# A nanobody interface with a tetratricopeptide repeat protein

The target is a tetratricopeptide repeat protein from Gammaproteobacteria.

Target sequence: MLPEPKLEWTPLSSWVTGSFFNLHFDNGDFETAKDWAQKTLDGRESDIDTGPLINLGMVYFELEDYSQAYKYFDDAYSFGKARAFQERPKKYLKFYLEKKS

Starting nanobody, numbered sequentially rather than by an antibody scheme: EVQLVESGGGVVQPGGSLRLSCAASGFTFPIEYMYWYRQAAGIERELIASIARDGSTVYVDSVKGRFTISRDNSENTMYLQMNSLRAEDTGLYYCAALTYDTRTKEYYLYWGQGTLVTVSS

A model of the two together, with the target as the first chain:
Amino acid sequence: MLPEPKLEWTPLSSWVTGSFFNLHFDNGDFETAKDWAQKTLDGRESDIDTGPLINLGMVYFELEDYSQAYKYFDDAYSFGKARAFQERPKKYLKFYLEKKS
Amino acid sequence: EVQLVESGGGVVQPGGSLRLSCAASGFTFPIEYMYWYRQAAGIERELIASIARDGSTVYVDSVKGRFTISRDNSENTMYLQMNSLRAEDTGLYYCAALTYDTRTKEYYLYWGQGTLVTVSS
């Protein structure tokens, strides 16, 4: 007797929405990437998870909305300082620090 | 009952080609996105390609130019054409389908069981 295929579904989680963000962001689909970053932020369980804040800042930067980019980077910086930008392209922390001063 | 069934996996030499299929059935809501993920032994499952309902496609860099995702909305079937296969493409390939339930206002991601691709000489 062959086993039946199991139906698997998951509620969207931050790792899944993060993978959707990364895919769209790396392909220059910034409006779609923004939507996924916002969904991740809205569903986060802790303010100290700065990942969605950095993602929103990055996507607003690429959309040339530097006011919104600064706002989200500043929120992330308030929780994690420069460490919130770890493993991200250096241009984003550089932008933030230049505007902050 | 929602069901995703992958097929088309197999053994192929480096440089060869394979075409994967993913047949979707039992969905009540439109499938907004379909995805291919792959999983090599001992590694976490990774997203490699997506196709939206309108046909727009996105790929990770490691497969761009070699893999082509497509979908036939009339048959609710997704395909992955894999060309110029390499040893590092070996793994279990999963299709996934994203739906939005307008009553619960929630997204749901459904998974197939996977089809094995082995690239070896």

Nothing here is measured in a laboratory; every structure and every effect is a computational prediction.

## Tyrosines of the binding loops

The first variant combines Tyr33→Phe, Tyr59→Asn and Tyr110→Ala, and the model predicts a weaker interface. In the starting binder, Tyr33 in CDR1 grazes target His24 and Thr32, Tyr59 in CDR2 makes a backbone hydrogen bond to target Asn27, and Tyr110 in CDR3 lies against target Leu7 and Trp9. The variant cannot be placed reliably on the target. Losing the ring at 110 is a plausible cause, although that change is not isolated. The starting design remains the current lead.

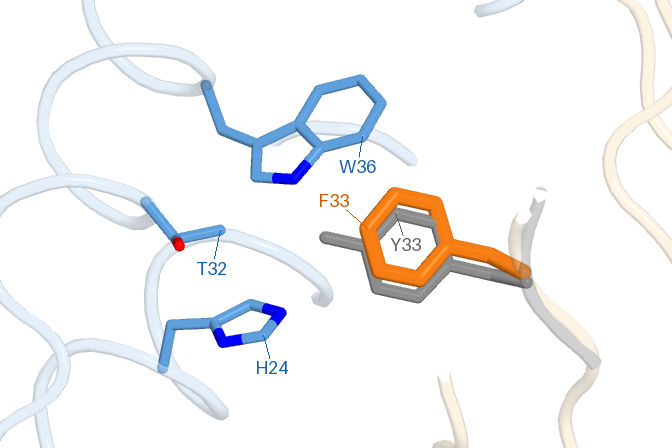
Tyr33→Phe near target His24, Thr32 and Trp36, with the variant laid onto the earlier pose, the old side chain gray, the new one orange and target residues blue. Each close-up shows one of several predicted models, with close polar atoms joined by dashes; the text follows the consensus of the predictions, so the two can differ.

Computed against the current lead, Tyr59→Met with Tyr108→Met is about neutral for binding and is not kept. Met59 loses the backbone hydrogen bond and only brushes target Leu23 and Asn27, while Met108 in CDR3 rests on target Trp9 as the tyrosine does. A flexible nonpolar chain can apparently stand in for that ring.

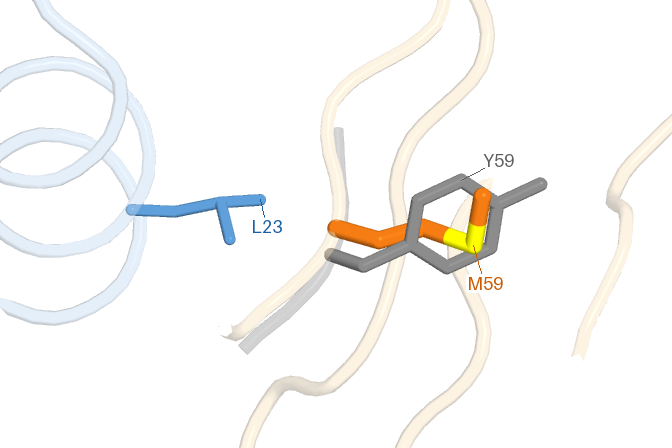
Tyr59→Met beside target Leu23.

Together, Tyr33→Phe, Tyr59→His and Leu109→Met are predicted to make the nanobody bind much as before, so the lead is unchanged. Phe33 has no consistent partner, and His59 gives up the bond to target Asn27, just reaching target Leu23. In CDR3, position 109 trades a main-chain hydrogen bond with target Thr10 for packing against target Phe20. In the binder framework, Arg45 gains contact with target Trp15 and Val2 leaves target Leu7. These gains and losses may cancel.

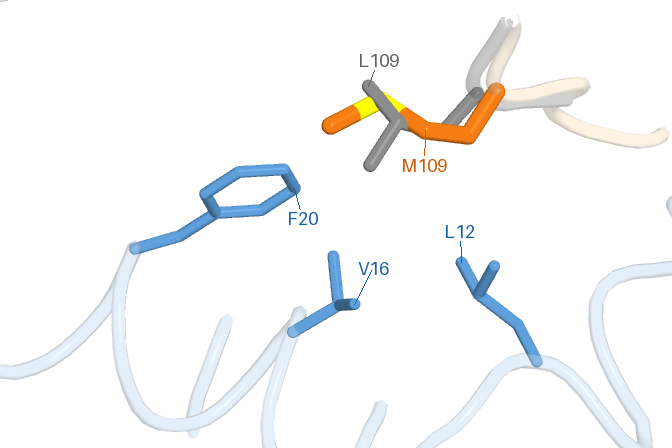
Leu109→Met among target Leu12, Val16 and Phe20, with the old binder laid onto the new pose.

If the binder receives Tyr33→Phe, Tyr108→Phe and Tyr110→Ile, it is expected to bind less strongly. The lead's Tyr108 and Tyr110 both contact target Trp9, whereas the variant has no dependable pose and is set aside. Since Phe33 is tolerated in the preceding combination, suspicion falls on CDR3, where a branched isoleucine may be a poor replacement for a flat ring.

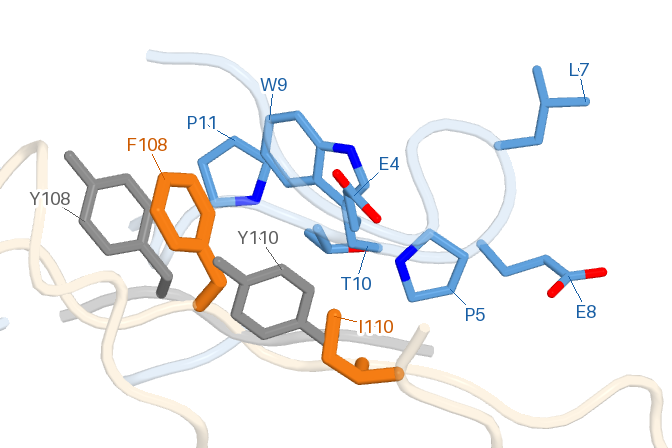
Tyr110→Ile and Tyr108→Phe along the target segment that includes Leu7, Glu8, Trp9 and Thr10.

According to the model, Tyr108→Ile alone leaves the interface about as strong, and it is not adopted. Isoleucine keeps the contact with target Trp9, and binder Leu98 gains one with target Phe20. Position 108 therefore does not seem to require an aromatic side chain.

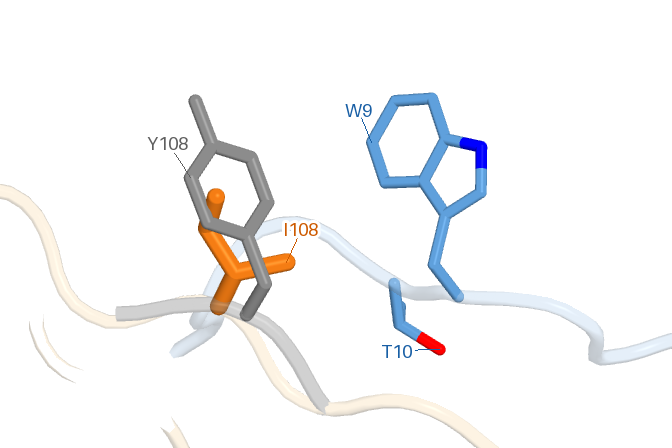
Tyr108→Ile beside target Trp9 and Thr10.

## CDR1 and the target helices

Relative to the current lead, Tyr35→Arg is computed to be strongly negative for binding. This CDR1 tyrosine sits against Phe20 on a target helix, and with arginine the model finds no convincing placement. The likely cost is exchanging ring-to-ring packing for a charge that is hard to bury against a nonpolar surface.

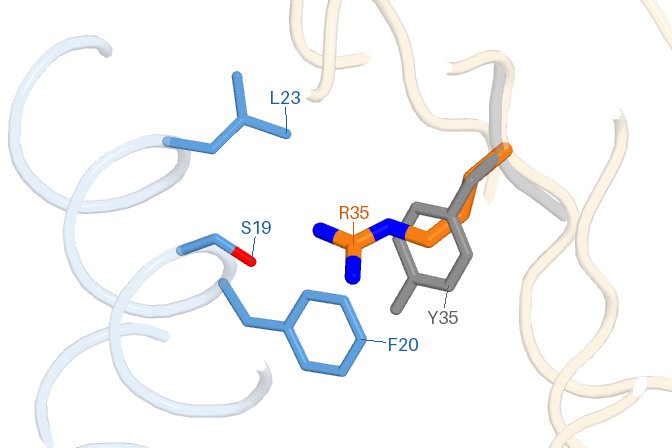
Tyr35→Arg near target Ser19, Phe20 and Leu23, with the variant laid onto the earlier pose.

The combination of Tyr33→Phe, Arg53→Ser and Tyr108→Trp makes the nanobody a worse predicted binder. In the lead, Arg53 in CDR2 has no stable target contact, Tyr33 makes only marginal ones, and Tyr108 meets target Trp9. Tryptophan may be too bulky there, but the variant's pose is uncertain and the three effects cannot be separated.

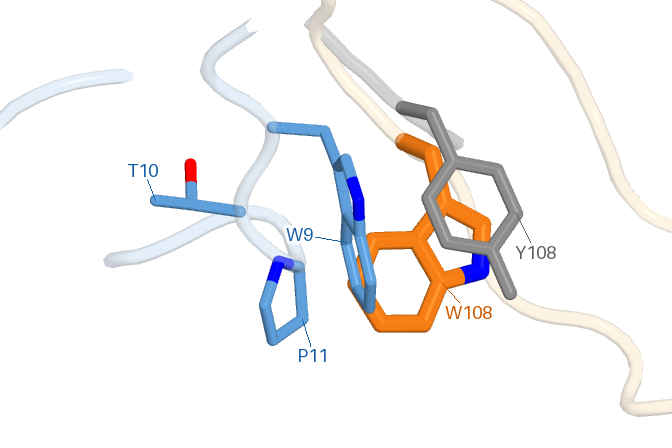
Tyr108→Trp beside target Trp9, Thr10 and Pro11.

With Tyr33→Leu as its only change, the binder is expected to hold the target less strongly. No trustworthy pose emerges, and the tyrosine's faint contacts with target His24 and Thr32 do not explain the loss. Given that phenylalanine is tolerated in one combination, an aromatic ring may matter here. The starting design is still the lead.

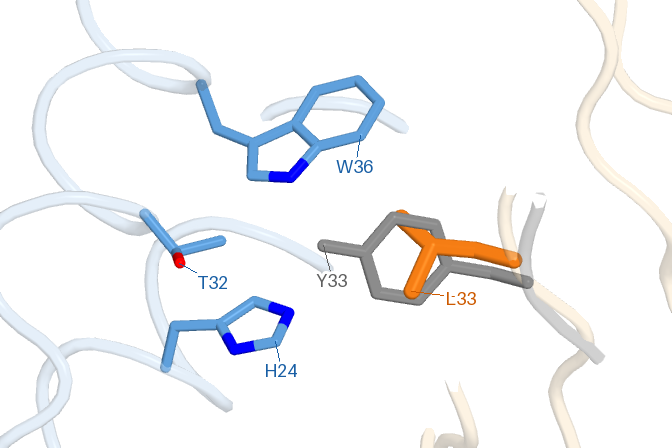
Tyr33→Leu near target His24, Thr32 and Trp36.

## The CDR2 edge and the CDR3 strand

The model indicates that Pro30→Lys, Val58→Thr and Leu109→Val together strengthen the interface, and this variant becomes the current lead. Position 30 in CDR1 has no steady target contact before or after. Thr58 in CDR2 keeps valine's contacts with target Leu23 and Asn27 and adds target His24. Val109 loses the main-chain bond to target Thr10 and only skims target Val16. Threonine offers valine's shape with a hydroxyl, which may suit the partly polar patch it faces, but no single change can be credited.

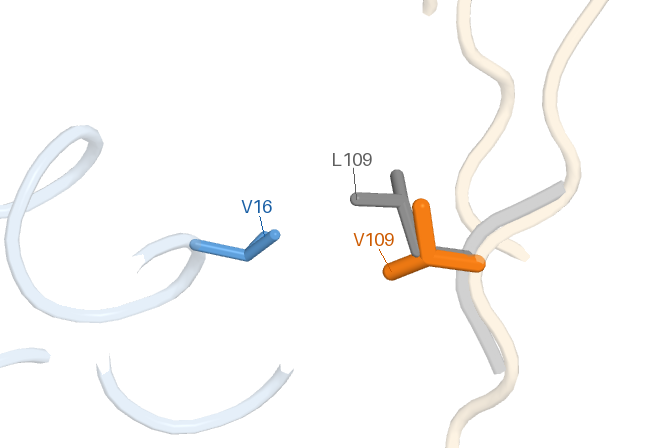
Leu109→Val near target Val16, with the old binder laid onto the new pose.

Against this lead, the computed effect of Leu98→Tyr, Tyr107→Thr and Val109→Ile is a large loss of binding. All three lie in CDR3, where Leu98 contacts target Trp36, Tyr107 lies along target Lys39 and Val109 is at the fringe of target Val16. The variant has no credible pose and is dropped. A tyrosine at 98 could crowd the target, and a threonine at 107 could fall short of it.

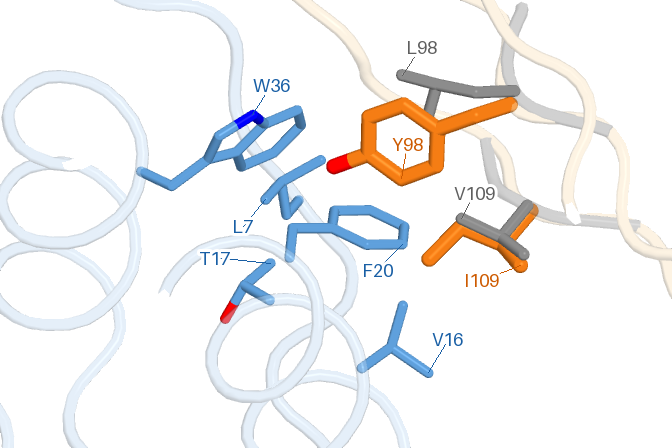
Val109→Ile and Leu98→Tyr near target Val16, Phe20 and Trp36, with the variant laid onto the earlier pose.

In this background, Tyr108→Ile makes the nanobody bind no differently to any clear degree, as modelled. The lead's Tyr108 now lacks a steady partner; Ile108 reaches target Trp9, and binder Trp111 gains a hydrogen bond to target Thr10. The added contacts bring no evident benefit, and the change is not carried forward.

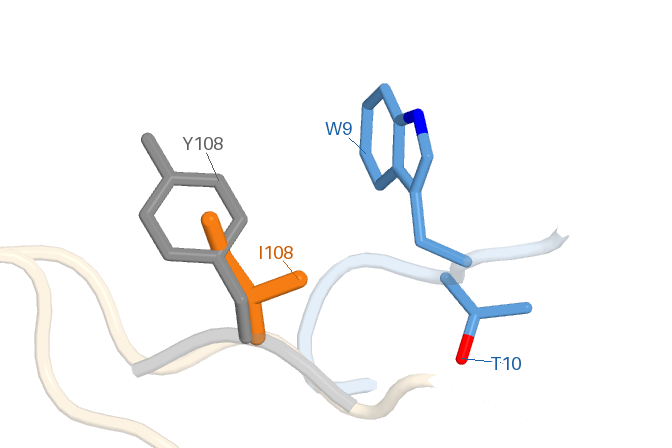
Tyr108→Ile beside target Trp9 and Thr10, with the old binder laid onto the new pose.

If CDR3 takes Thr102→Arg and Val109→Asn, the binder is predicted to bind more strongly, and both changes enter the lead. Neither residue at 102 has a stable target contact, but Asn109 restores the main-chain bond with target Thr10. Binder Tyr33 and Ser50 gain contact with target Phe20, as does binder Leu98 with target Val16, while binder Tyr37 loses a hydrogen bond to target Ser19. Leucine at 109 makes the same main-chain bond, so any benefit of asparagine may lie in how the strand settles. A contribution from Arg102 cannot be excluded.

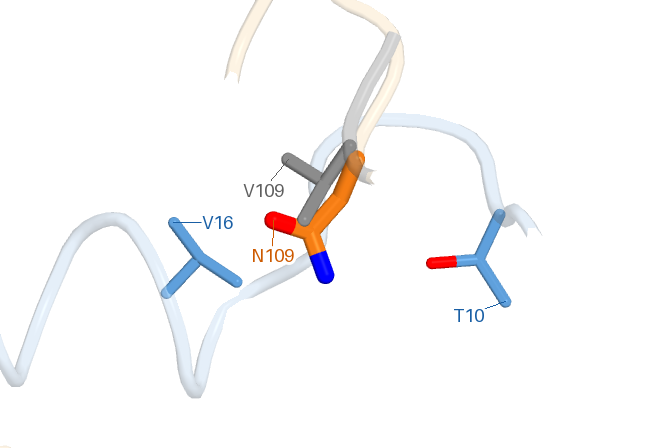
Val109→Asn near target Thr10 and Val16, with the old binder laid onto the new pose.

## The surface around target Phe20

The model finds that Tyr35→Leu weakens the interface. Leucine still meets target Phe20, but binder Ser50 loses that residue, binder Tyr33 loses target Trp36, and binder Val2 loses target Leu7. New hydrogen bonds, from binder Tyr37 to target Ser19 and a backbone one from binder Asn109 to target Thr10, do not compensate, nor does contact between binder Tyr107 and target Trp36. Nonpolar character alone seems insufficient at 35, where the tyrosine may also organize neighbouring packing.

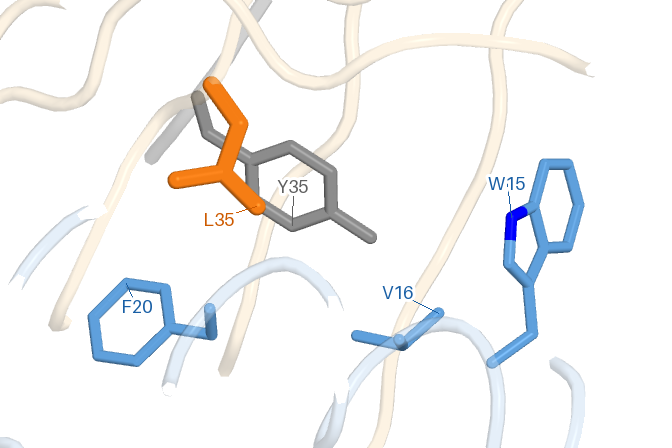
Tyr35→Leu near target Trp15, Val16 and Phe20.

Compared with the current lead, Tyr33→Ile with Tyr35→Arg is computed to be highly unfavorable for binding. In the lead, both tyrosines press against target Phe20, and Tyr33 also meets target Trp36. Without them no reliable complex is predicted, consistent with the earlier result for Arg35 alone; any further cost of Ile33 is unresolved.

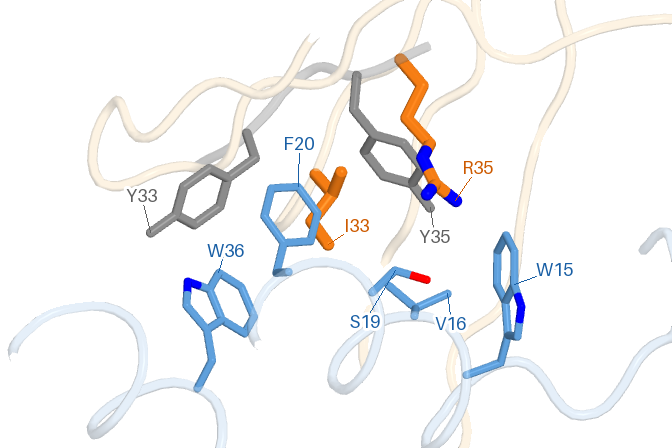
Tyr33→Ile and Tyr35→Arg near target Trp15, Val16, Ser19, Phe20 and Trp36.

Introducing Tyr35→Ala, Thr58→His and Asn109→Lys is predicted to make the nanobody bind far worse, and the lead stands. These positions otherwise supply the ring against target Phe20, the fit against target Leu23, His24 and Asn27, and the main-chain bond to target Thr10. The new pose is too uncertain to interpret. Removing the ring at 35 probably contributes, given the other variants there, though bulk at 58 or charge at 109 may add to the loss.

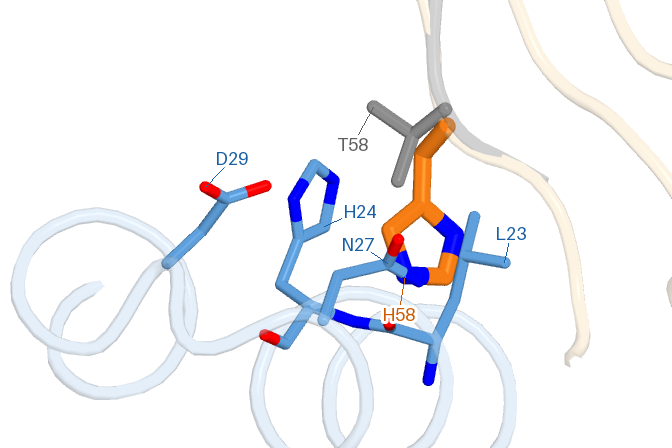
Thr58→His near target Leu23, His24, Asn27 and Asp29, with the variant laid onto the earlier pose.

## The loop around target Trp9

Given Tyr108→Met alone, the binder is expected to bind more strongly, and this variant becomes the current lead. Both side chains lie against target Trp9, and binder Val2 loses its contact with target Leu7, so the contacts do not explain the gain. Methionine may adapt better to the tryptophan surface. Because the same change is neutral alongside Tyr59→Met in the starting design, its benefit may depend on the surrounding sequence.

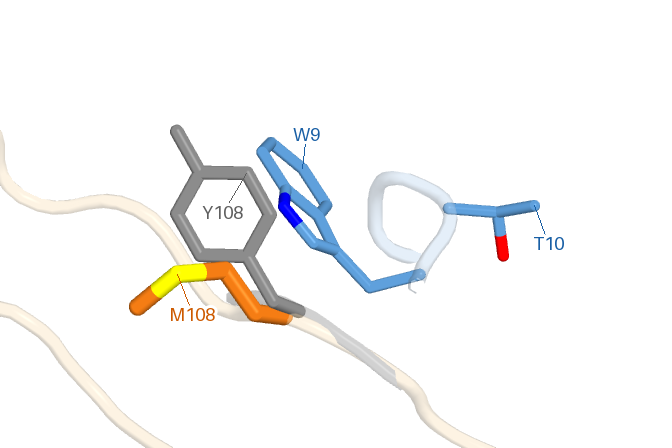
Tyr108→Met beside target Trp9 and Thr10.

In the model, Tyr35→Asp, Tyr59→Arg and Tyr110→Lys greatly weaken the interface, and they are not kept. Asp35 still touches target Phe20, Arg59 retains the backbone bond to target Asn27, and Lys110 stays on target Trp9 while adding a salt bridge to target Glu8. Binder Val2 and Phe27 gain contact with target Trp9, and binder Met108 with target Thr10. However, binder Leu47 loses target Trp15 and binder Ser50 loses target Phe20. A carboxylate against a nonpolar ring plausibly costs more than the new contacts return, although Asp35 is not tested alone.

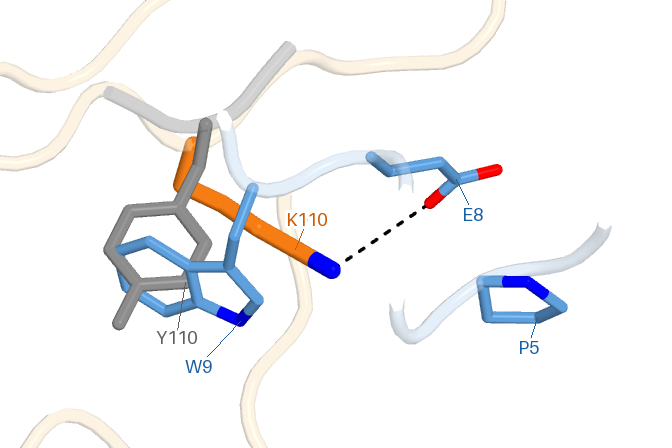
Tyr110→Lys near target Pro5, Glu8 and Trp9.

## The interface as a whole

The best design carries Pro30→Lys, Val58→Thr, Thr102→Arg, Tyr108→Met and Leu109→Asn. It is predicted to bind far better than the starting nanobody, with moderate confidence in the modelled interface.

Final sequence: EVQLVESGGGVVQPGGSLRLSCAASGFTFKIEYMYWYRQAAGIERELIASIARDGSTTYVDSVKGRFTISRDNSENTMYLQMNSLRAEDTGLYYCAALTYDRRTKEYMNYWGQGTLVTVSS

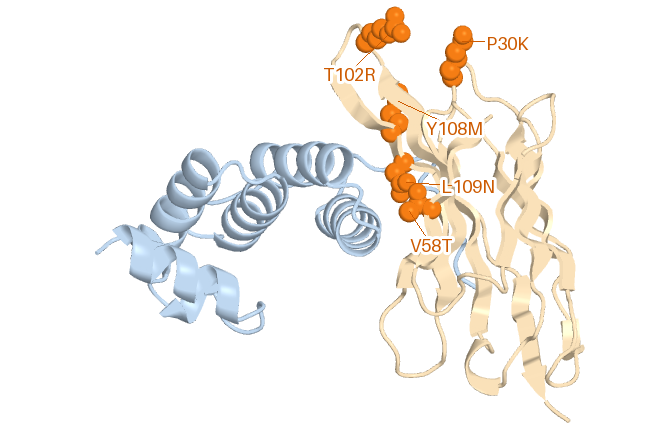
The final complex, with the target pale blue, the binder pale orange and side chains that differ from the start as orange spheres.

The predictions favor a binder that covers the target's helical face with aromatic and nonpolar side chains. Binder Tyr33, Tyr35, Leu47, Ser50 and Leu98 surround target Phe20, with Tyr33 and Leu98 also reaching target Trp36. Binder Tyr37, Arg45 and Leu47 cover target Trp15, and binder Tyr107 spans target Leu12 and Lys39. At the more polar edge, a small threonine at binder position 58 belongs to a favorable combination, while the binder's Tyr59 backbone and Lys64 hydrogen-bond to target Asn27.

Along the target loop, the predictions favor a CDR3 strand that pairs with target Thr10 through the backbone of binder Asn109, and that sets binder Met108, Tyr110 and the adjoining Trp111 against target Trp9. Position 108 accepts nonaromatic, nonpolar side chains, with methionine preferred over tyrosine in the final background.

The clearest thing to avoid is replacing binder Tyr35, especially with a charged residue, since every variant lacking it is predicted to bind worse. An aromatic ring at 33 also appears preferable to an aliphatic chain. Binder Leu98, Tyr107 and Tyr110 are best retained too, although the predicted losses at those positions come only from combined changes.